# Fitting a helical minibinder to the sigma factor SigE

The site on SigE, an ECF RNA polymerase sigma factor from Bacteroidota, poses a problem of mixed chemistry. Aromatic and aliphatic side chains lie among acids and bases, spread over helices and loops. A binder has to cover the nonpolar surface while leaving the charged groups with water or a suitable partner.

Target sequence: MQVKKITYGGDVHSGIRSEGWFRKVFDESYDHLRNYLYYLSGDIYWVDDTIQEVFMTLWTKRFSVREETLLPWLYTIGRNLFLKQKRHEAVRLKFEKRFPAEEPWGEDPGLAEQEEFDARLLSAISSMPEKCRTVFLMSRMDEMSNGEIASRLGVSVKAVEKHITKALRILRQKLEDLK

The starting design is a 69-residue minibinder that meets this surface with two helices.

Starting sequence: MSEELRRLIEEYERLFREYREERRELLDQALNSPDPEESRAAFDELFELGIEFRASRREIVRRIREARR

Here is the predicted structure of the unmutated complex.
């Protein structure tokens, strides 16, 4: 799928968020959001369902979402849905422990290590100041250049560079001992 | 233990070792490379590696469970 420039439709009224606008946002953000959600969950069926819910939320709230930070906002919705799913999973596991399964398969060290890495990475990103996190996600998840980010956020390229540097410092501090 | 089960367990152990090594290298490059493009590319590869490992692990674990039944 080729990335297209976002253009206003032929509508002269500012703030109109039409089906055409929605389709362009969907086309530009779908792959980024899908990769992010799959990284979080590892479950393609959950990802497919969750993408639908994220974009339904976008449509419902389309007049209140800032275009400049749209993709990080979509990530936030998806992350919240993932955390909600983890709470439901924890409740189900408590129920299953009361009624144990047949034969348990032994502990899976690869799953435990992957879950620890993922949790540490998400925690580190969540601990970033909001502007820093927004810039980092636009740079690394949206693959935006520093110039594009600066233009979208109305800040200097130098300010974008400082936010990226701070984001990387936070990640180094939080993740240094992962090997 | 069956030959198939032993081979699957060995395959999983190799996948896990390779994942851990590659993840460590990519994380270092992503965080510490002085070249911003190299850092960006390393983050992309790190995310893709996680996706690929999850899929491969899920499949091997499924086969291990089937071979134990």
């Amino acid at each position: 799928m080729q990335v297209k420039k976002i253009t206003y439709g032929g509508d002269v009224h500012s703030g109109i968020r039409s089906e055409g606008w929605f389709r362009k946002v969907f086309d530009e953000s779908y792959d980024h959001l899908r990769n992010y959600l799959y990284y979080l969950s590892g479950d393609i069926y959950w990802v497919d369902d969750t993408i639908q819910e994220v974009f339904m939320t976008l449509w419902t709230k389309r007049f209140s979402v800032r275009e400049e930070t749209l993709l990080p906002w979509l990530y936030t919705i998806g992350r919240n849905l993932f955390l909600k799913q983890k709470r439901h999973e924890a409740v189900r596991l408590k129920f299953e422990k009361r009624f144990p399964a047949e034969e348990p398969w032994g502990e899976d060290p690869g799953l435990a290590e992957q879950e620890e890495f993922d949790a540490r990475l998400l925690s580190a990103i969540s601990s970033m100041p909001e502007k820093c996190r927004t810039v980092f996600l636009m740079s690394r998840m949206d693959e935006m250049s520093n110039g594009e980010i600066a233009s979208r956020l109305g800040v200097s390229v130098k300010a974008v560079e400082k936010h990226i540097t701070k984001a990387l410092r936070i990640l180094r501090q939080k993740l240094e001992d992962l090997k | 233990m069956s030959e198939e089960l032993r081979r699957l367990i060995e395959e999983y152990e190799r996948l896990f070792r390779e994942y851990r090594e590659e993840r460590r290298e990519l994380l270092d490059q992503a965080l510490n490379s002085p070249d911003p493009e190299e850092s960006r590319a390393a983050f992309d590869e790190l995310f893709e590696l996680g996706i690929e490992f999850r899929a491969s692990r899920r499949e091997i674990v499924r086969r291990i469970r089937e071979a134990r039944r």

Every structure and binding outcome described here comes from computation, not from experiment. Each mutant is made from the running best, initially the starting design, and compared with it. All edits are to the binder.

## L31M/R40T/R58K

L31M/R40T/R58K is predicted to weaken binding greatly. In the starting design, binder L31 on helix 1 rests against target L171 and R172, while binder R40 on helix 2 lies against target R140 despite their like charges. Binder R58 only grazes target G42. The mutant cannot be placed reliably on SigE, so its contacts are unknown and no single edit can be blamed.

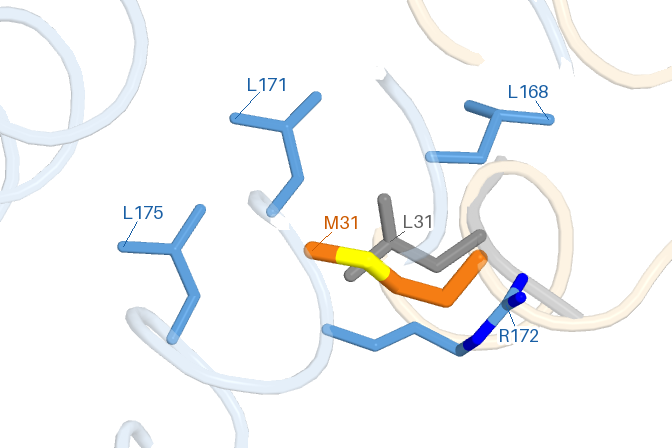
L31M, overlaid on the earlier pose near target L168, L171, R172 and L175, with the old side chain gray, the new one orange and target residues blue. Dashes in these pictures mark polar contacts in a single prediction; a bond that most other predictions lack is treated as absent in the text.

## F43L

F43L is predicted to weaken binding. Binder F43, on helix 2, nestles among target F136, R140, L168 and L171, and with leucine there the model finds no dependable arrangement. Leucine is still hydrophobic, which suggests that this patch also needs the size or flat face of the phenyl ring.

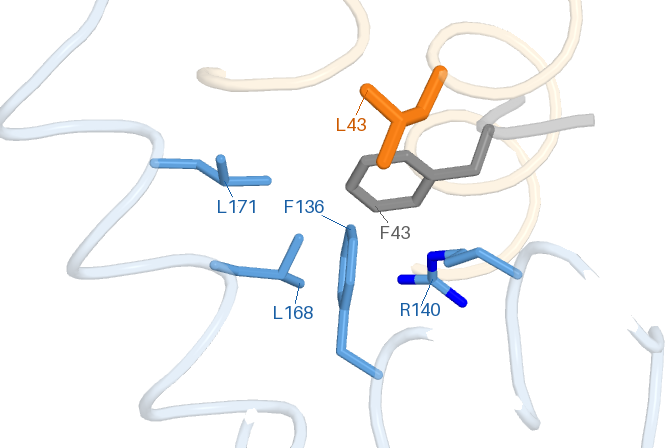
F43L beside target F136, R140, L168 and L171.

## R24K/F43T/R58Y

With R24K/F43T/R58Y, predicted binding weakens. The edits shorten binder R24, which lies against target K179, put a small polar residue in place of F43, and bring a ring to the marginal position 58. The new contacts are uncertain. Loss of the phenyl ring is a plausible cause, given F43L, though the other edits may contribute.

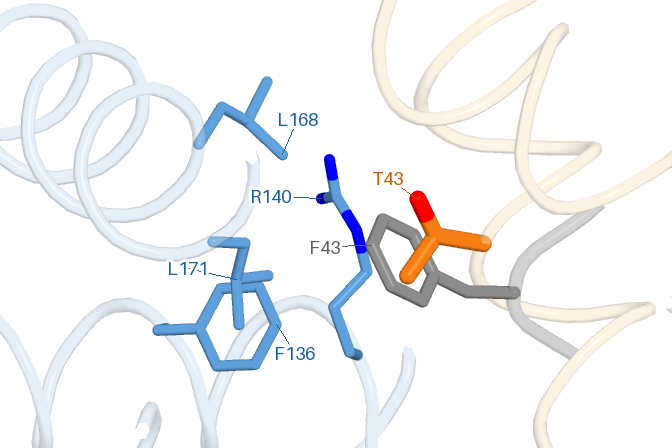
F43T with target F136, R140, L168 and L171.

## N32H

N32H leaves predicted binding about the same. On helix 1, histidine lies more fully against target R172 than asparagine does, and binder D28 gains a salt bridge to target K179. These added contacts bring no clear benefit, and the starting design remains the running best.

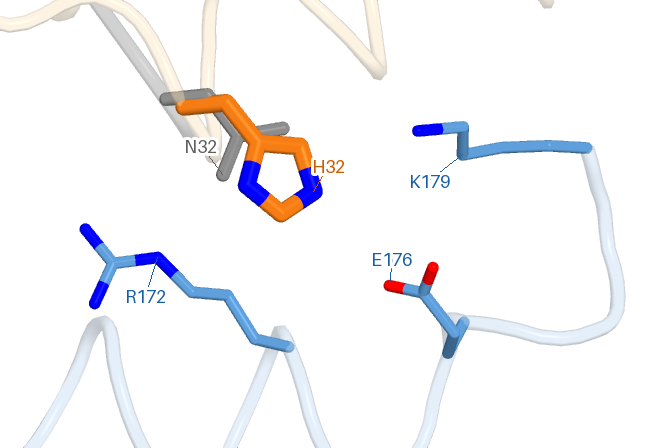
N32H near target R172, E176 and K179.

## R40A/F43H/L46I

R40A/F43H/L46I is predicted to weaken binding sharply. The original helix 2 residues cover target R140, the patch around target F136 and, through binder L46, target F117. No trustworthy complex emerges for the mutant. Histidine's smaller, more polar ring may suit the patch poorly, but its effect cannot be separated from those of truncating R40 and reshaping L46.

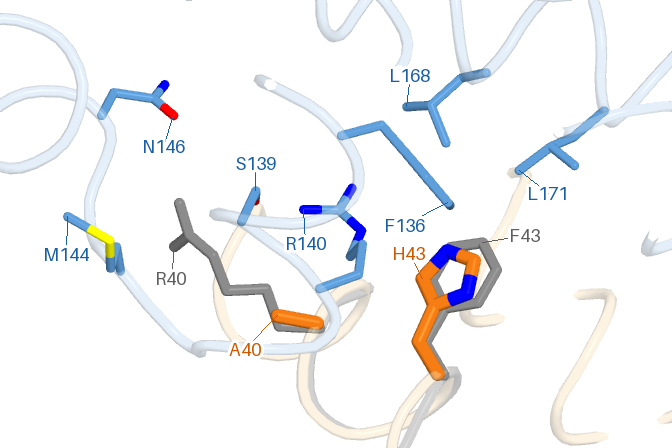
F43H and R40A among target F136, S139, R140, M144, N146, L168 and L171.

## N32S/F43I/F47I

For N32S/F43I/F47I, the prediction is much weaker binding. Binder N32 has little contact to lose, but F47, one helical turn from F43, rests on target Y39 and M141. The mutant's placement is unresolved. Exchanging neighboring rings for smaller, branched side chains probably leaves the nonpolar surface poorly covered.

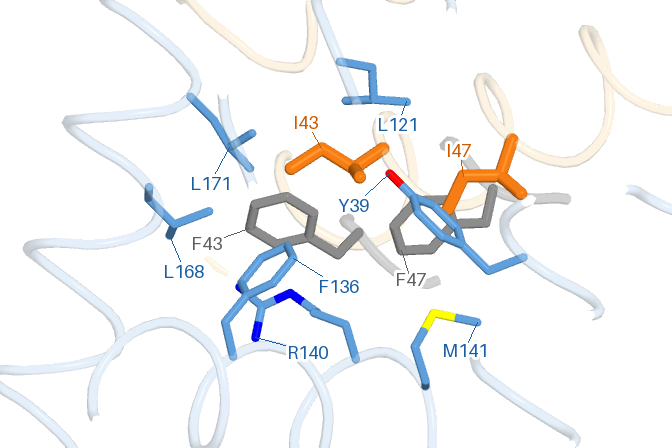
F43I and F47I with target Y39, L121, F136, R140, M141, L168 and L171.

## D44S

D44S is predicted to strengthen binding. Binder D44, on helix 2, holds a negative charge close to target E143, whereas the neutral serine only brushes that glutamate. Relief of repulsion is the likely explanation. Binder R40 also gains a hydrogen bond to the backbone of target S139, and binder D28 pairs with target K179. This mutant becomes the running best.

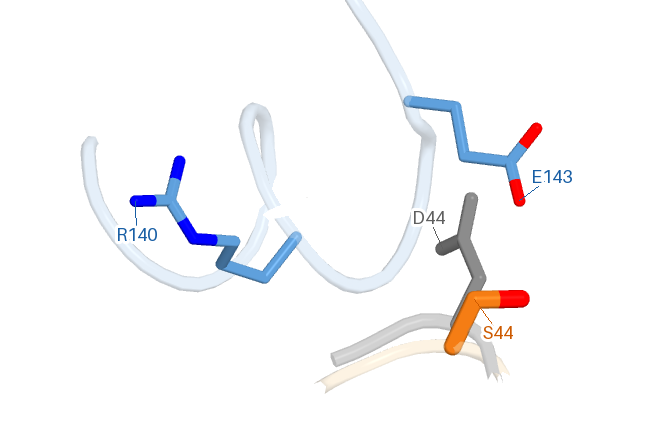
D44S beside target R140 and E143.

## F53Y

F53Y strengthens predicted binding and is carried forward. Either ring on helix 2 lies against target G110 and Q114, and the added hydroxyl shows no hydrogen bond to SigE. Nearby, binder Y12 gains contact with target P109, and binder R57 with target D108 and G110, while the binder's C-terminal end loses contacts with target E102, E103 and P104. A small resettling may be responsible, since the ring's own contacts do not explain the gain.

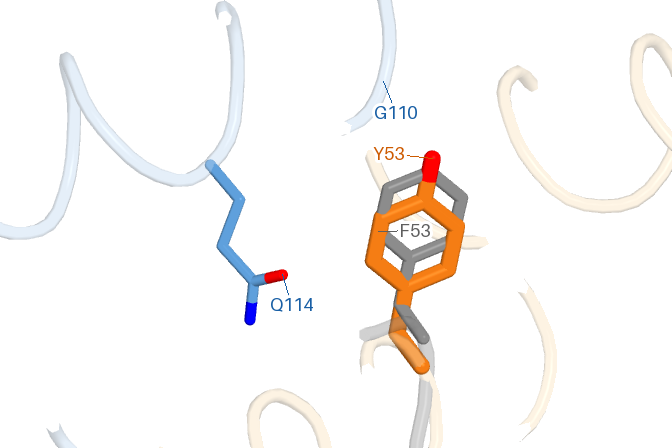
F53Y with target G110 and Q114.

## L31W

L31W is predicted to weaken binding severely. Leucine sits against target L171 and R172, with its backbone hydrogen-bonded to the latter, whereas the tryptophan mutant has no well-defined position on SigE. The indole may be too bulky here. The earlier loss with methionine is compatible with a need for leucine's shape, although that mutant carries other edits.

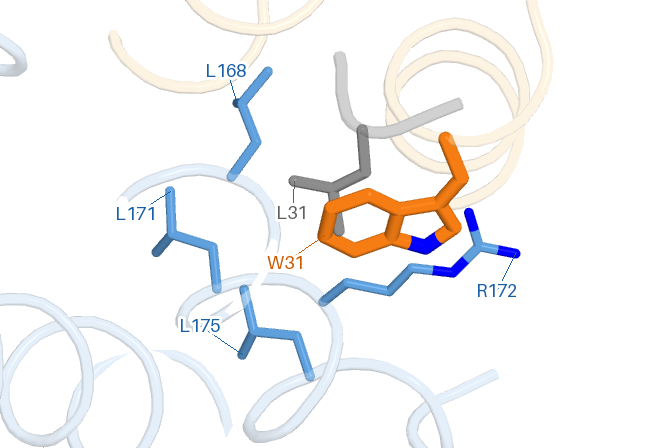
L31W near target L168, L171, R172 and L175.

## E25R/N32D/A55R

Together, E25R/N32D/A55R are predicted to strengthen binding. Where binder N32 only skims target R172, D32 forms a salt bridge with target K179. On helix 2, R55 reaches target D31 for another salt bridge, where alanine has no lasting contact. Position 25 makes no steady contact before or after. Charge pairing on both helices plausibly drives the gain, though other contacts shift too: binder L27 leaves target F117 and meets K179. All three edits enter the running best.

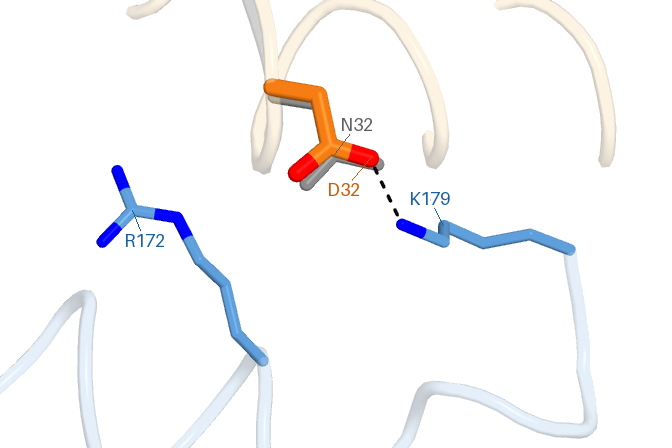
N32D with target R172 and K179.

## R40V

R40V greatly weakens predicted binding. Although binder R40 lies near the positive target R140, it hydrogen-bonds to target S139 and to the backbones of S139 and M144. Valine touches target F136 and R140 but makes none of those bonds. The binder shifts, and its Y12 loses contact with target P109 and G110. Arginine's hydrogen bonds apparently outweigh the cost of a nearby like charge.

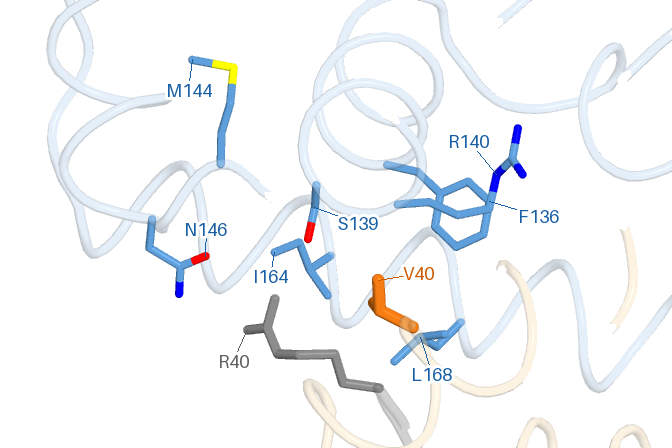
R40V among target F136, S139, R140, M144, N146, I164 and L168.

## Y19F/R20M/F47W

Y19F/R20M/F47W is predicted to weaken binding by a wide margin. On helix 1, removing the Y19 hydroxyl ends steady contact with target Q114, and M20 still touches target E113 but cannot keep arginine's salt bridge. On helix 2, W47 retains target M141 while trading Y39 and R140 for L121. Lost polar contacts and an oversized ring could each contribute.

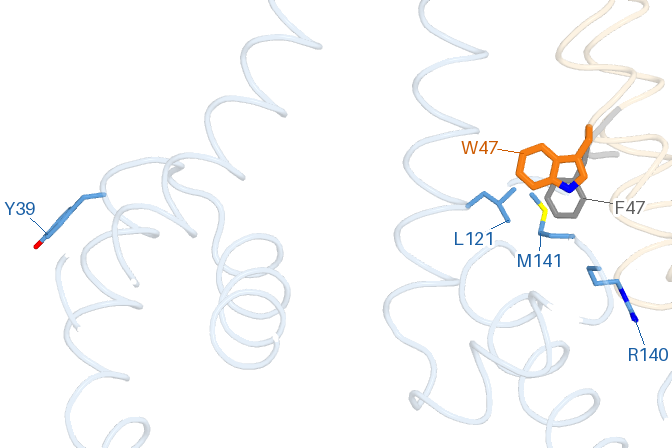
F47W beside target Y39, L121, R140 and M141.

## L27I

Predicted binding weakens with L27I. In the running best, this helix 1 leucine lies against target L178 and K179, whereas isoleucine meets target F117 instead. The isomers are equal in size, so the branch point probably matters, with leucine better shaped to reach the target's C-terminal end.

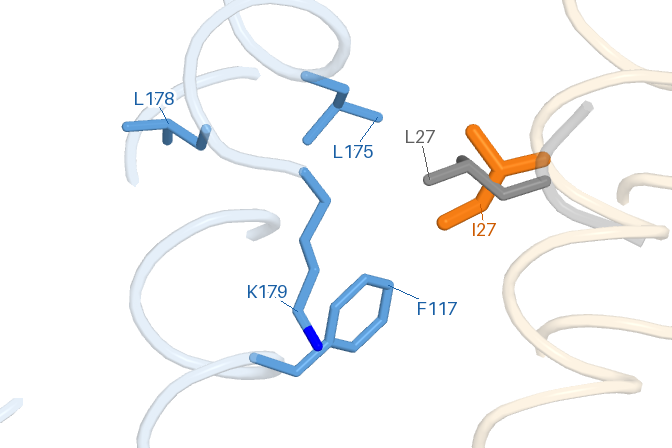
L27I with target F117, L175, L178 and K179.

## R55M

R55M is predicted to weaken binding. Methionine keeps much of arginine's length but loses the salt bridge to target D31 and only grazes target Y38. Binder E48 also loses its hydrogen bond to target H32. This single edit supports the inference that the charged tip of R55 is useful.

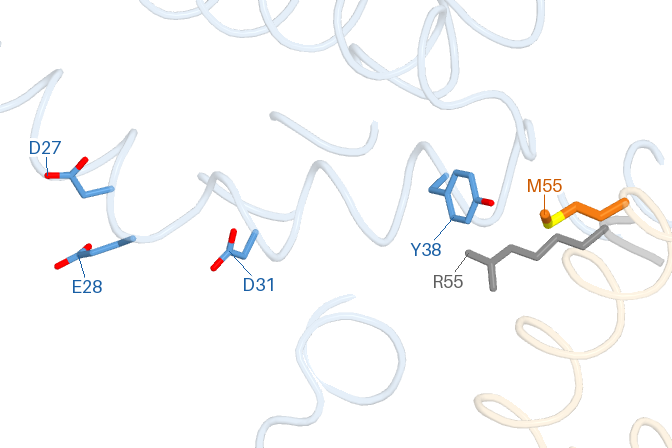
R55M near target D27, E28, D31 and Y38.

## D32E

D32E makes no appreciable difference to predicted binding. Glutamate keeps the salt bridge to target K179, though it no longer lies closely against that lysine. The flexible partner seems to accommodate either acid, and the running best retains aspartate.

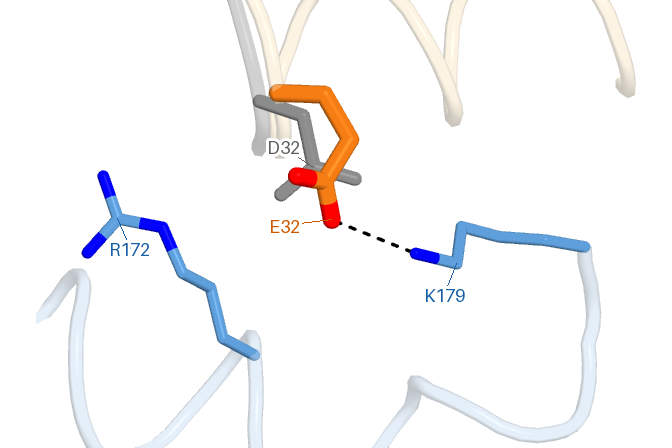
D32E beside target R172 and K179.

## D28S/Q29I/A30G

D28S/Q29I/A30G is predicted to strengthen binding, and these helix 1 edits are kept. Binder S28 settles against target K179, which D28 hardly reaches in the running best. Position 29 still has no steady partner, and position 30 still only brushes target L168. Elsewhere, binder L27 gains target L175, and binder S44 moves its hydrogen bond from target E143 to the backbone of R140. Closer seating may explain the gain, but no one edit can take the credit.

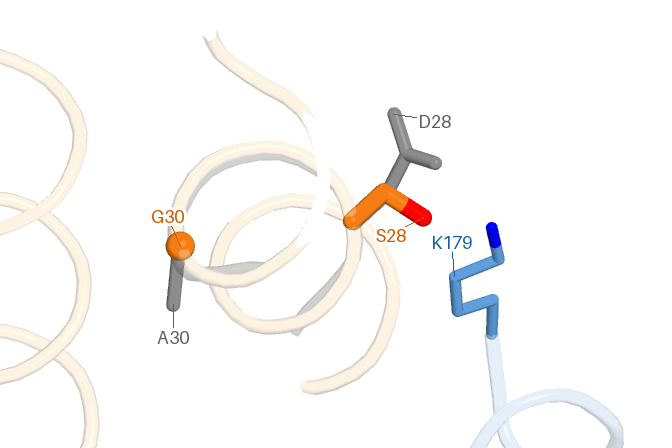
D28S and A30G with target K179.

## The resulting design

The overall best carries E25R/D28S/Q29I/A30G/N32D/D44S/F53Y/A55R. It is predicted to bind much more strongly than the starting design, and its interface is modelled with confidence.

Final sequence: MSEELRRLIEEYERLFREYREERRRLLSIGLDSPDPEESRAAFSELFELGIEYRRSRREIVRRIREARR

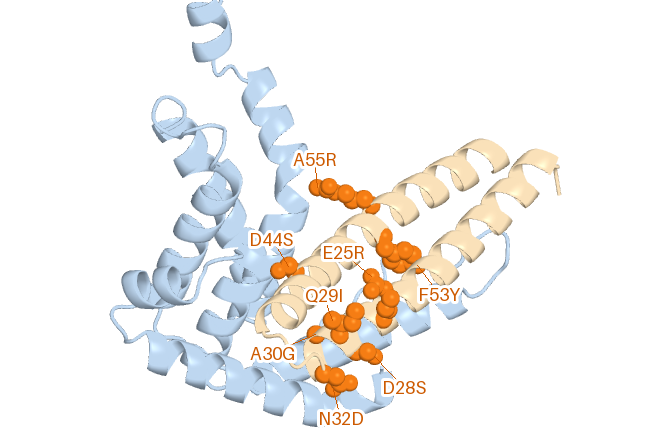
The whole final complex, with SigE pale blue, the binder pale orange and side chains that differ from the start shown as orange spheres.

## What SigE wants from a binder

The predictions favor closely fitted nonpolar side chains. Binder F43 covers target F136, L168 and L171, while binder L27 and L31 meet the target's C-terminal helix. Single edits at these positions show that another hydrophobic residue is not necessarily a substitute. Binder F47 extends the patch toward target Y39 and M141, though it is changed only alongside other edits. The same caution applies to binder Y19 and R20, which engage target Q114 and E113.

Around this center, the predictions favor arginine at binder position 40 for hydrogen bonds to the target backbone, a small neutral residue at 44 beside target E143, and arginine at 55 opposite target D31. Tyrosine is preferred to phenylalanine at 53, and either acid at 32 can pair with target K179. They disfavor shrinking F43, putting tryptophan at 31 or isoleucine at 27, placing aspartate at 44, and giving up the hydrogen bonds of R40 to remove a like charge.